# Exploring a minibinder against a cyclophilin-like domain

The target is a bacterial cyclophilin-like domain-containing protein.

Target sequence: MGCAPHSTEPNPAESTENIAAMPAPAPQNSREDTANQISIRAGETVFTATLADNSSAQALKDLLRAGPLTVDLHDYNNMEKVGTLGTTLPENDERITTGPGDLILYQGNSLCIYYDTNTWDFTRLGKINGVTQAELKQALGEGDISVTLELLIPQ

Starting binder sequence: DEKLKKALEKIEKDYEKLQKNAEQSYKELMEKHGGKPSEEDLKDFLDTIEYHTEFFLSNAAAILAAL

Structure prediction before any mutation:
Amino acid sequence: MGCAPHSTEPNPAESTENIAAMPAPAPQNSREDTANQISIRAGETVFTATLADNSSAQALKDLLRAGPLTVDLHDYNNMEKVGTLGTTLPENDERITTGPGDLILYQGNSLCIYYDTNTWDFTRLGKINGVTQAELKQALGEGDISVTLELLIPQ
Amino acid sequence: DEKLKKALEKIEKDYEKLQKNAEQSYKELMEKHGGKPSEEDLKDFLDTIEYHTEFFLSNAAAILAAL
Repeated sequence: MGCAPHSTEPNPAESTENIAAMPAPAPQNSREDTANQISIRAGETVFTATLADNSSAQALKDLLRAGPLTVDLHDYNNMEKVGTLGTTLPENDERITTGPGDLILYQGNSLCIYYDTNTWDFTRLGKINGVTQAELKQALGEGDISVTLELLIPQ
Repeated sequence: DEKLKKALEKIEKDYEKLQKNAEQSYKELMEKHGGKPSEEDLKDFLDTIEYHTEFFLSNAAAILAAL
């Protein structure tokens, strides 16, 4: 029997992301609750993103402890924005089919923010929370853009 | 020197990844289309390979230039 009655399966009125679904609960939370969350500012738009649980994402988090990181991104084929981080991070490549909001480390030194699907061996850094392809394309524009990454809780 | 050795090792690793990914991508293309991809599918595949190849070359050049 599945758990609760056989009628609905996702249940327990799961508390995790119920209502406010995603939002930034943050404040009163312990540092652990938001330790893997970052902001990404693109012009007037600010996204939040959840970092992956791997050494590559930890290294990015360590960089951000020293302050905000600005990355100059260029558009590639209207599929993603890509730009150098200015340093090389550990790689944890795995076969990934990307989608909107995926944050990818490519060849150890480049940040990609994906709009669309691409299948390759990539290192996942994280994913922008709750975003559609249209929202990303609108915020990032068609050309070059600089984005600023920052920890949500200052370290 | 140690810097040169590390740079060459990185470039070699990146090249091996490019080769592995290109082979895997080709297999996936054929599996997805039952061995008969369209002309457009082949073009998209080749565009993808070209992107990663150009990135590899540009990155390798940058690594060497930093020595």

All structures and binding outcomes described here are computed predictions, not measurements.

## Design 1

Binder Asp14 rests against target Gln107, near the like-charged Glu91. Binder Tyr51 meets target Tyr76 and hydrogen-bonds to Glu80, while binder Asn59 hydrogen-bonds to target Gln107 and Asn109. Is the p.Asp14Asn/p.Tyr51His/p.Asn59Leu variant predicted to bind more strongly than the start?

Prediction: No, it appears to bind more weakly. His51 keeps the bond to target Glu80 but leaves Tyr76, Leu59 only leans on target Gln107, and Asn14 grazes it. Lost packing and hydrogen bonds may both contribute. The starting design remains the current lead.

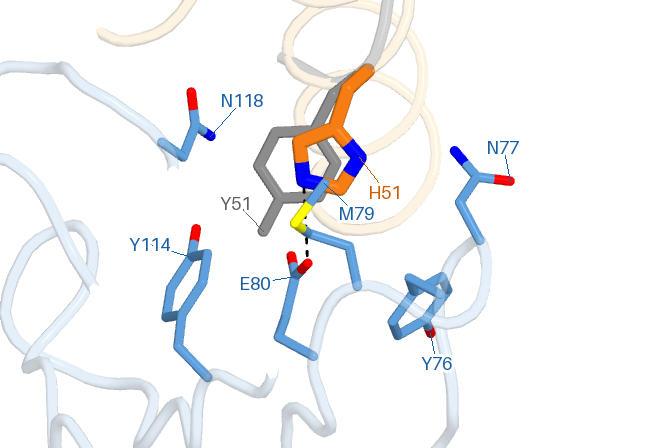
The p.Tyr51His site near target Tyr76 and Glu80, with the old binder overlaid on the new pose (old side chain gray, new orange, target residues blue). Only one of the repeated predictions is pictured each time, with dashes for its possible hydrogen bonds; a bond that most other predictions lack is treated as absent in the text.

## Design 2

Glu28, on the binder's first helix, forms a salt bridge with target Arg95. True or false: p.Glu28Lys strengthens predicted binding.

Prediction: False; modelled binding gets far weaker. No reliable placement of the binder emerges. Lysine puts a positive charge opposite arginine, probably turning attraction into repulsion.

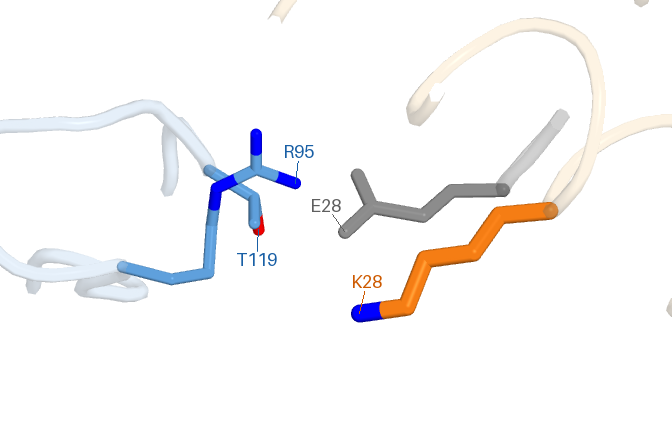
The p.Glu28Lys site with target Arg95 and Thr119.

## Design 3

The current lead still pairs Glu28 with target Arg95. Does the p.Glu28Tyr variant bind more tightly in the model?

Prediction: No, much less tightly. Again, no dependable pose is found. Tyrosine is uncharged, so repulsion cannot explain both results; the shared loss of the salt bridge is the likelier cause.

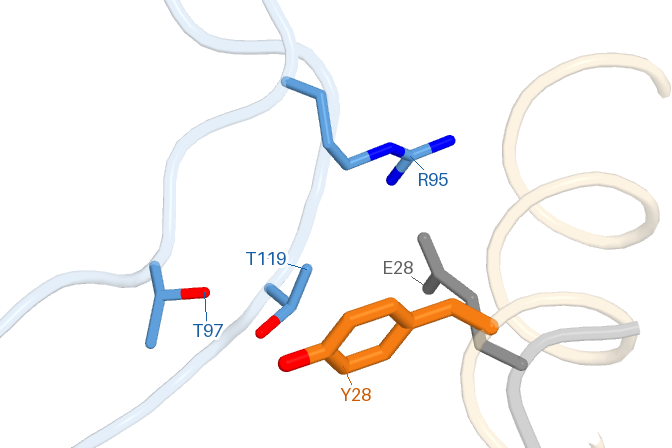
The p.Glu28Tyr site with target Arg95, Thr97 and Thr119.

## Design 4

Ile63, near the end of the binder's second helix, makes no consistent contact with the target. Would the p.Ile63Arg variant be preferred over the current lead?

Prediction: Yes, it is expected to bind better, and it becomes the current lead. Arg63 hydrogen-bonds to the backbone of target Gln107. Its long side chain apparently delivers a hydrogen-bond donor where isoleucine offers none.

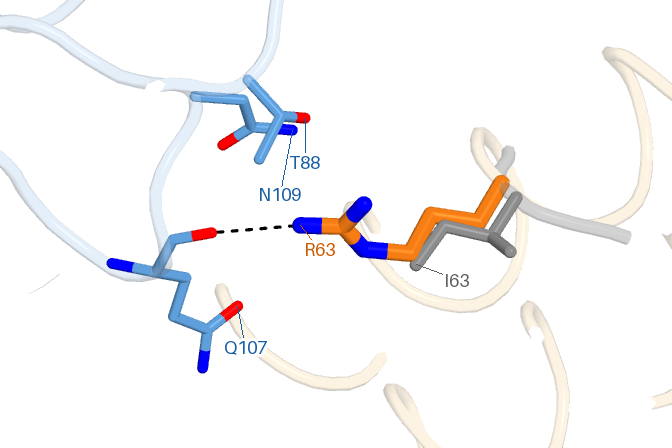
The p.Ile63Arg site with target Thr88, Gln107 and Asn109.

## Design 5

Binder Gln24 lies against target Arg95, binder Asp47 brushes target Tyr76, and binder Phe55 nestles among target Tyr106, Gln107 and Ser110. Does p.Gln24Met/p.Asp47Leu/p.Phe55Leu raise, lower or preserve predicted binding?

Prediction: It lowers it. Met24 still meets target Arg95, Leu47 has no lasting partner, and Leu55 retains only target Tyr106. Reduced packing without the aromatic ring is a plausible cause, though this design cannot separate the changes.

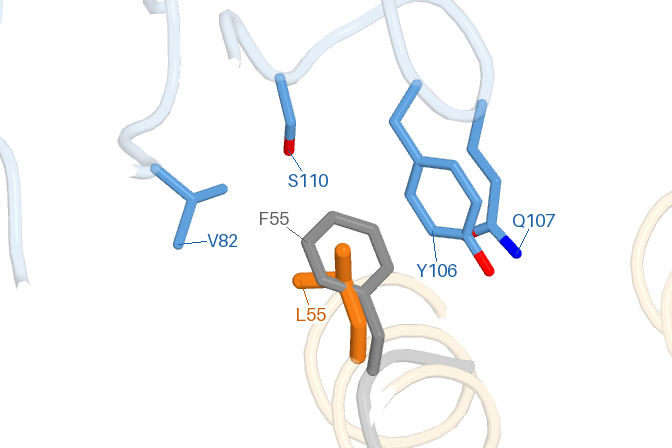
The p.Phe55Leu site with target Val82, Tyr106, Gln107 and Ser110.

## Design 6

On the binder's second helix, Asp47 skims target Tyr76, Tyr51 engages target Tyr76 and Glu80, and Asn59 bonds to target Gln107 and Asn109. What's the verdict on p.Asp47Glu/p.Tyr51Ala/p.Asn59Ala?

Prediction: Unfavourable, with weaker computed binding. Glu47 only grazes target Asn77, and Ala51 loses contact. Ala59 touches target Gln107 and uses its own backbone to bond to target Asn109. The alanines probably give up useful surface and polar side-chain groups.

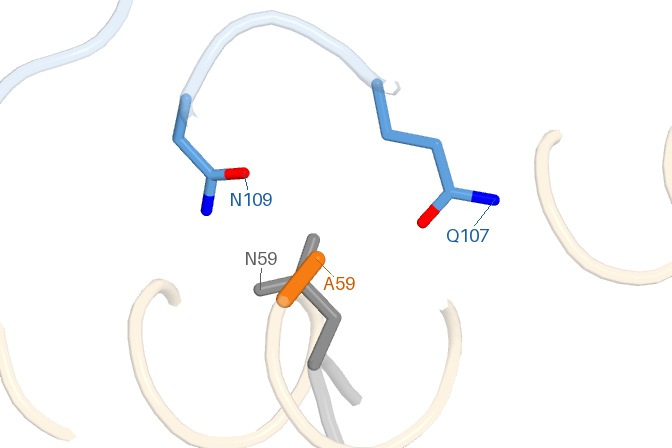
The p.Asn59Ala site with target Gln107 and Asn109.

## Design 7

Binder Lys10 forms a salt bridge with target Glu91 and, like binder Arg63, bonds to the backbone of target Gln107. Binder Gln24 rests on target Arg95. Is the p.Lys10Arg/p.Gln24Lys/p.Arg63Glu variant predicted to bind more strongly?

Prediction: No, it appears to bind more weakly. Arg10 and Glu63 both disengage. Lys24 gains a salt bridge to target Asp121 but sits against the positive Arg95. That repulsion and the lost bonds may outweigh the new pairing.

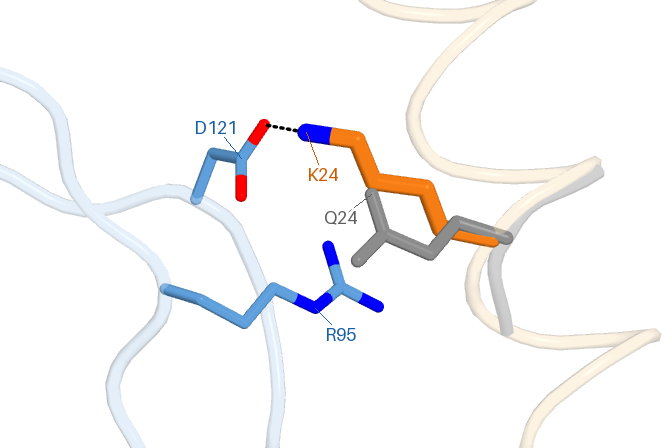
The p.Gln24Lys site with target Arg95 and Asp121.

## Design 8

The ring of binder Phe55 covers target Tyr106, Gln107 and Ser110. True or false: p.Phe55Ser strengthens predicted binding.

Prediction: False; modelled binding gets weaker. Ser55 reaches only target Tyr106, as leucine does in Design 5. Made alone, this change suggests that the patch rewards the broad surface of phenylalanine.

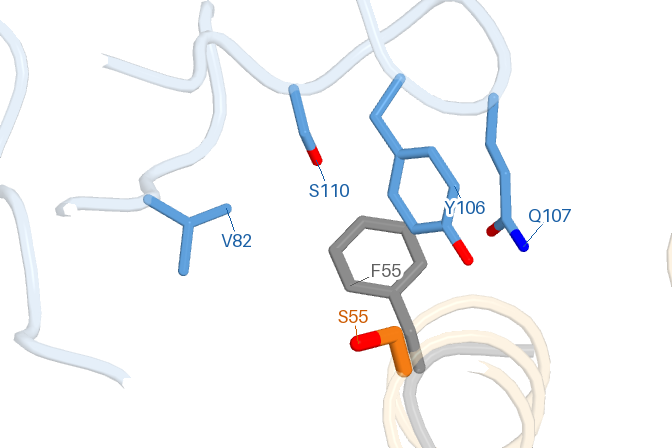
The p.Phe55Ser site with target Val82, Tyr106, Gln107 and Ser110.

## Design 9

Gln24, on the binder's first helix, lies alongside target Arg95. Does the p.Gln24Tyr variant bind more tightly than the current lead in the model?

Prediction: No, far less tightly. Tyr24 still contacts target Arg95, while binder Tyr51 loses its bond to target Glu80. A rigid ring may fit less readily than flexible glutamine, but the contacts do not explain so large a drop.

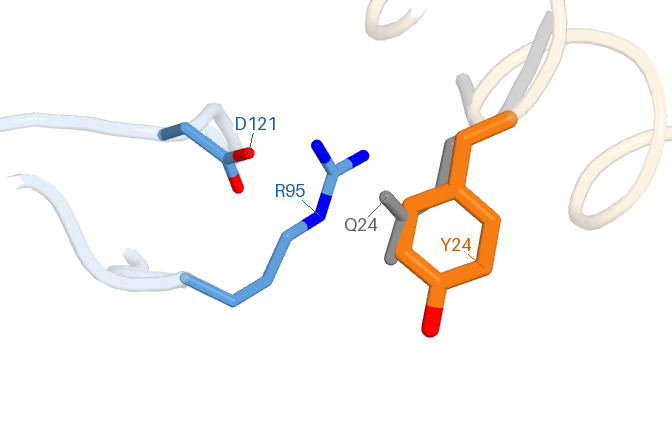
The p.Gln24Tyr site with target Arg95 and Asp121.

## Design 10

Lys17, midway along the binder's first helix, forms salt bridges with target Glu91 and Asp93. Would the p.Lys17Asp variant be preferred over the current lead?

Prediction: Yes, it is expected to bind better, and Asp17 joins Arg63 in the current lead. Asp17 sits near the equally negative target Asp93, which does not explain a gain. However, binder Lys13 now pairs with target Glu91, and binder Lys20 regains a starting salt bridge with target Asp121. These neighbours may more than compensate.

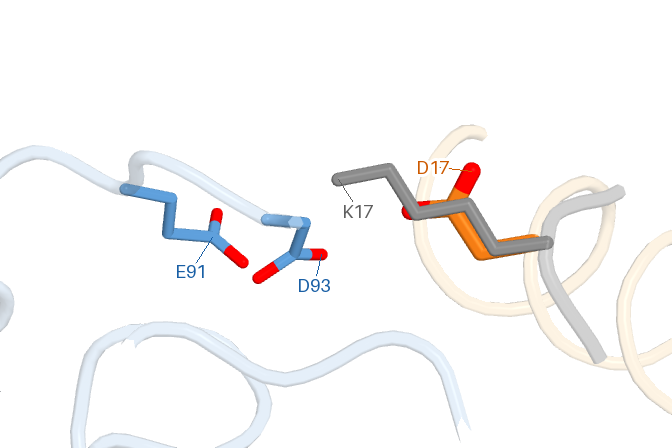
The p.Lys17Asp site with target Glu91 and Asp93.

## Design 11

Binder Lys10 engages target Glu91 and Gln107, and binder Asp17 lies near target Asp93. Binder His52 sits among target Tyr106, Trp120 and Phe122, hydrogen-bonding to Tyr106. Does p.Lys10Gln/p.Asp17Lys/p.His52Tyr raise, lower or preserve predicted binding?

Prediction: It lowers it. Gln10 hardly reaches target Glu91, and Lys17 recovers its salt bridges while binder Lys13 loses its own. Tyr52 rests on target Tyr106 and Trp120 and bonds to Tyr114 and Asn118. Removing Lys10 and undoing the previous gain may mask any benefit from tyrosine.

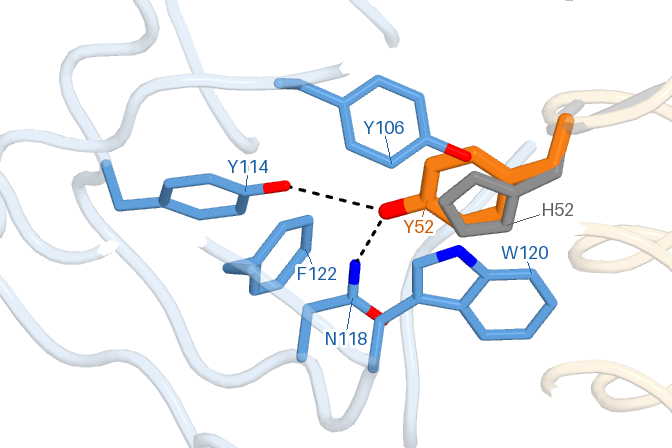
The p.His52Tyr site near target Tyr106, Tyr114, Asn118 and Trp120, with the old binder overlaid on the new pose.

## Design 12

Binder Ala22 grazes target Trp120, binder Thr48 rests on it, and binder His52 contacts it along with target Tyr106 and Phe122. What's the verdict on p.Ala22Lys/p.Thr48Lys/p.His52Tyr?

Prediction: Favourable; computed binding improves, and all three changes enter the current lead. Lys22 remains peripheral. Lys48 lies along target Trp120 and hydrogen-bonds to Asn118 and the Thr119 backbone. Tyr52 again bonds to target Tyr114 and Asn118, and binder Ser25 now meets target Trp120.

Adding polar bonds while keeping Trp120 covered plausibly offsets the lost links from binder Lys20 and Tyr51 to target Asp121 and Glu80, respectively. No single change can take the credit.

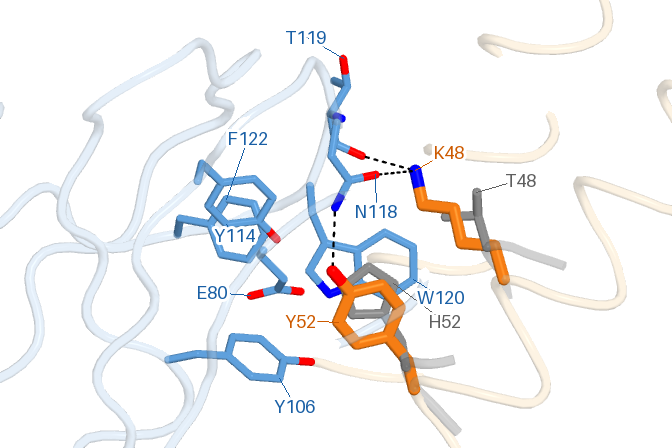
The p.Thr48Lys/p.His52Tyr sites with target Tyr106, Tyr114, Asn118, Thr119 and Trp120.

## Design 13

Binder Asp14 touches target Gln107 and lies near the negative Glu91. Is the p.Asp14Thr variant predicted to bind more strongly?

Prediction: No, it appears to bind more weakly. Thr14 keeps the packing and removes the like-charge pairing. Yet binder Lys10 loses its bond to target Gln107, and binder Arg63 loses one it has acquired with target Thr88. Aspartate may help position these positive side chains.

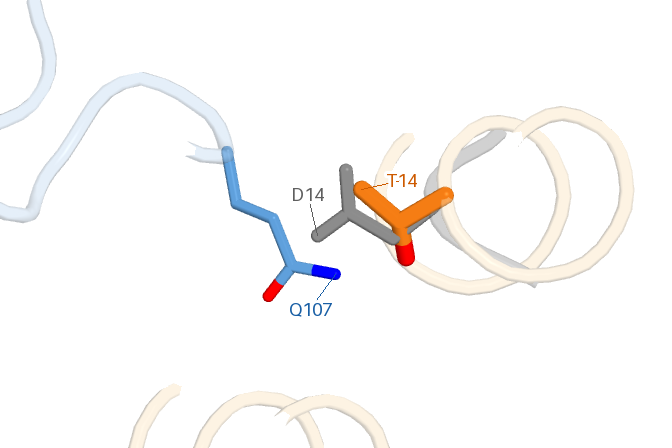
The p.Asp14Thr site with target Gln107.

## Design 14

Binder Ser25 touches target Trp120, binder Phe55 covers target Val82, Tyr106, Gln107 and Ser110, and binder Arg63 bonds to target Thr88 and Gln107. True or false: p.Ser25Pro/p.Phe55Tyr/p.Arg63Tyr strengthens predicted binding.

Prediction: False; modelled binding gets much weaker. The binder docks differently, with Pro25 disengaged, Tyr55 bonded to target Glu80 and Tyr114, and Tyr63 skimming target Asp121. Proline may distort the first helix, and losing the arginine's bonds could add to the cost.

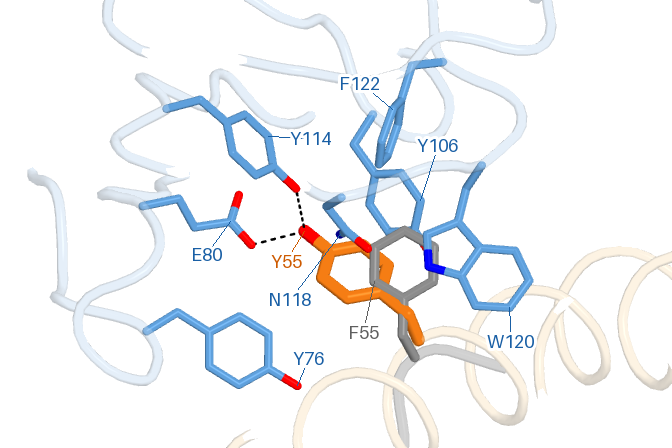
The p.Phe55Tyr site near target Glu80, Tyr106 and Tyr114, with the old binder overlaid on the new pose.

## Design 15

Binder Glu28 pairs with target Arg95, binder Ile49 presses on target Trp120, and binder Asn59 bonds to target Gln107 and Asn109. Does the p.Glu28Arg/p.Ile49Lys/p.Asn59Ile variant bind more tightly in the model?

Prediction: No, far less tightly. The pose is too uncertain to assign contacts. Losing Glu28 could suffice, given Designs 2 and 3, although the other changes may contribute.

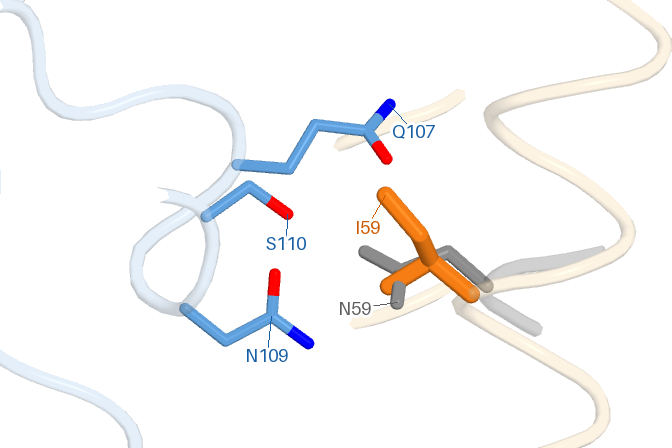
The p.Asn59Ile site near target Gln107, Asn109 and Ser110, with the variant overlaid on the earlier design's pose.

## Design 16

Binder Asn21 touches target Trp120 and bonds to Arg95 and the Asp121 backbone. Binder Glu28 also holds target Arg95, while binder Tyr52 bonds to target Tyr114 and Asn118. Would the p.Asn21Val/p.Glu28Ser/p.Tyr52Leu variant be preferred?

Prediction: No, the current lead is expected to bind much better. In an altered pose, Val21 brushes target Thr117 and Thr119, Ser28 has no stable partner, and Leu52 meets target Asn118. The lost polar interactions probably help set the binder's orientation.

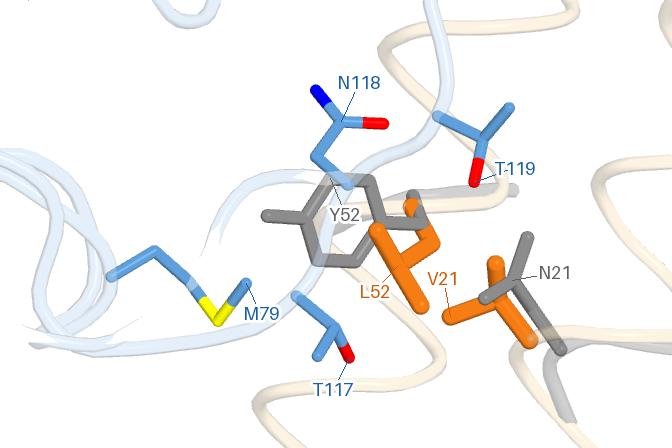
The p.Asn21Val/p.Tyr52Leu sites near target Thr117, Asn118 and Thr119, with the old binder overlaid on the new pose.

## What the predictions favour

The overall best is Design 12, carrying p.Lys17Asp/p.Ala22Lys/p.Thr48Lys/p.His52Tyr/p.Ile63Arg. It is predicted to bind far better than the start, with a confidently modelled interface.

Final binder sequence: DEKLKKALEKIEKDYEDLQKNKEQSYKELMEKHGGKPSEEDLKDFLDKIEYYTEFFLSNAAARLAAL

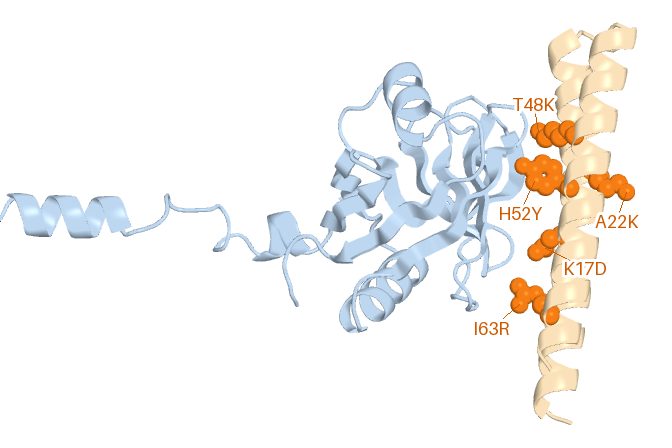
The final complex, with the target pale blue, the binder pale orange and side chains that differ from the start as orange spheres.

On the binder's first helix, the predictions favour an acid at position 28 and amides at 21 and 24, all facing target Arg95. Near target Glu91, they favour binder lysines at 10 and 13 with aspartates at 14 and 17, so charges are best judged as a network.

On the second helix, they favour Lys48, Ile49 and Tyr52 around target Trp120, combining nonpolar surface with hydrogen bonds. Binder Tyr51 and Phe55 supply rings for target Tyr76 and Tyr106, while binder Asn59 and Arg63 offer polar groups to the target's Gln107 loop.

The predictions argue most clearly against losing Glu28 or placing tyrosine at 24, and also against shrinking Phe55 or replacing Asp14 with threonine. Proline within a helix, replacement of Lys10 and nonpolar residues at 59 also look unpromising, though each appears only alongside other changes.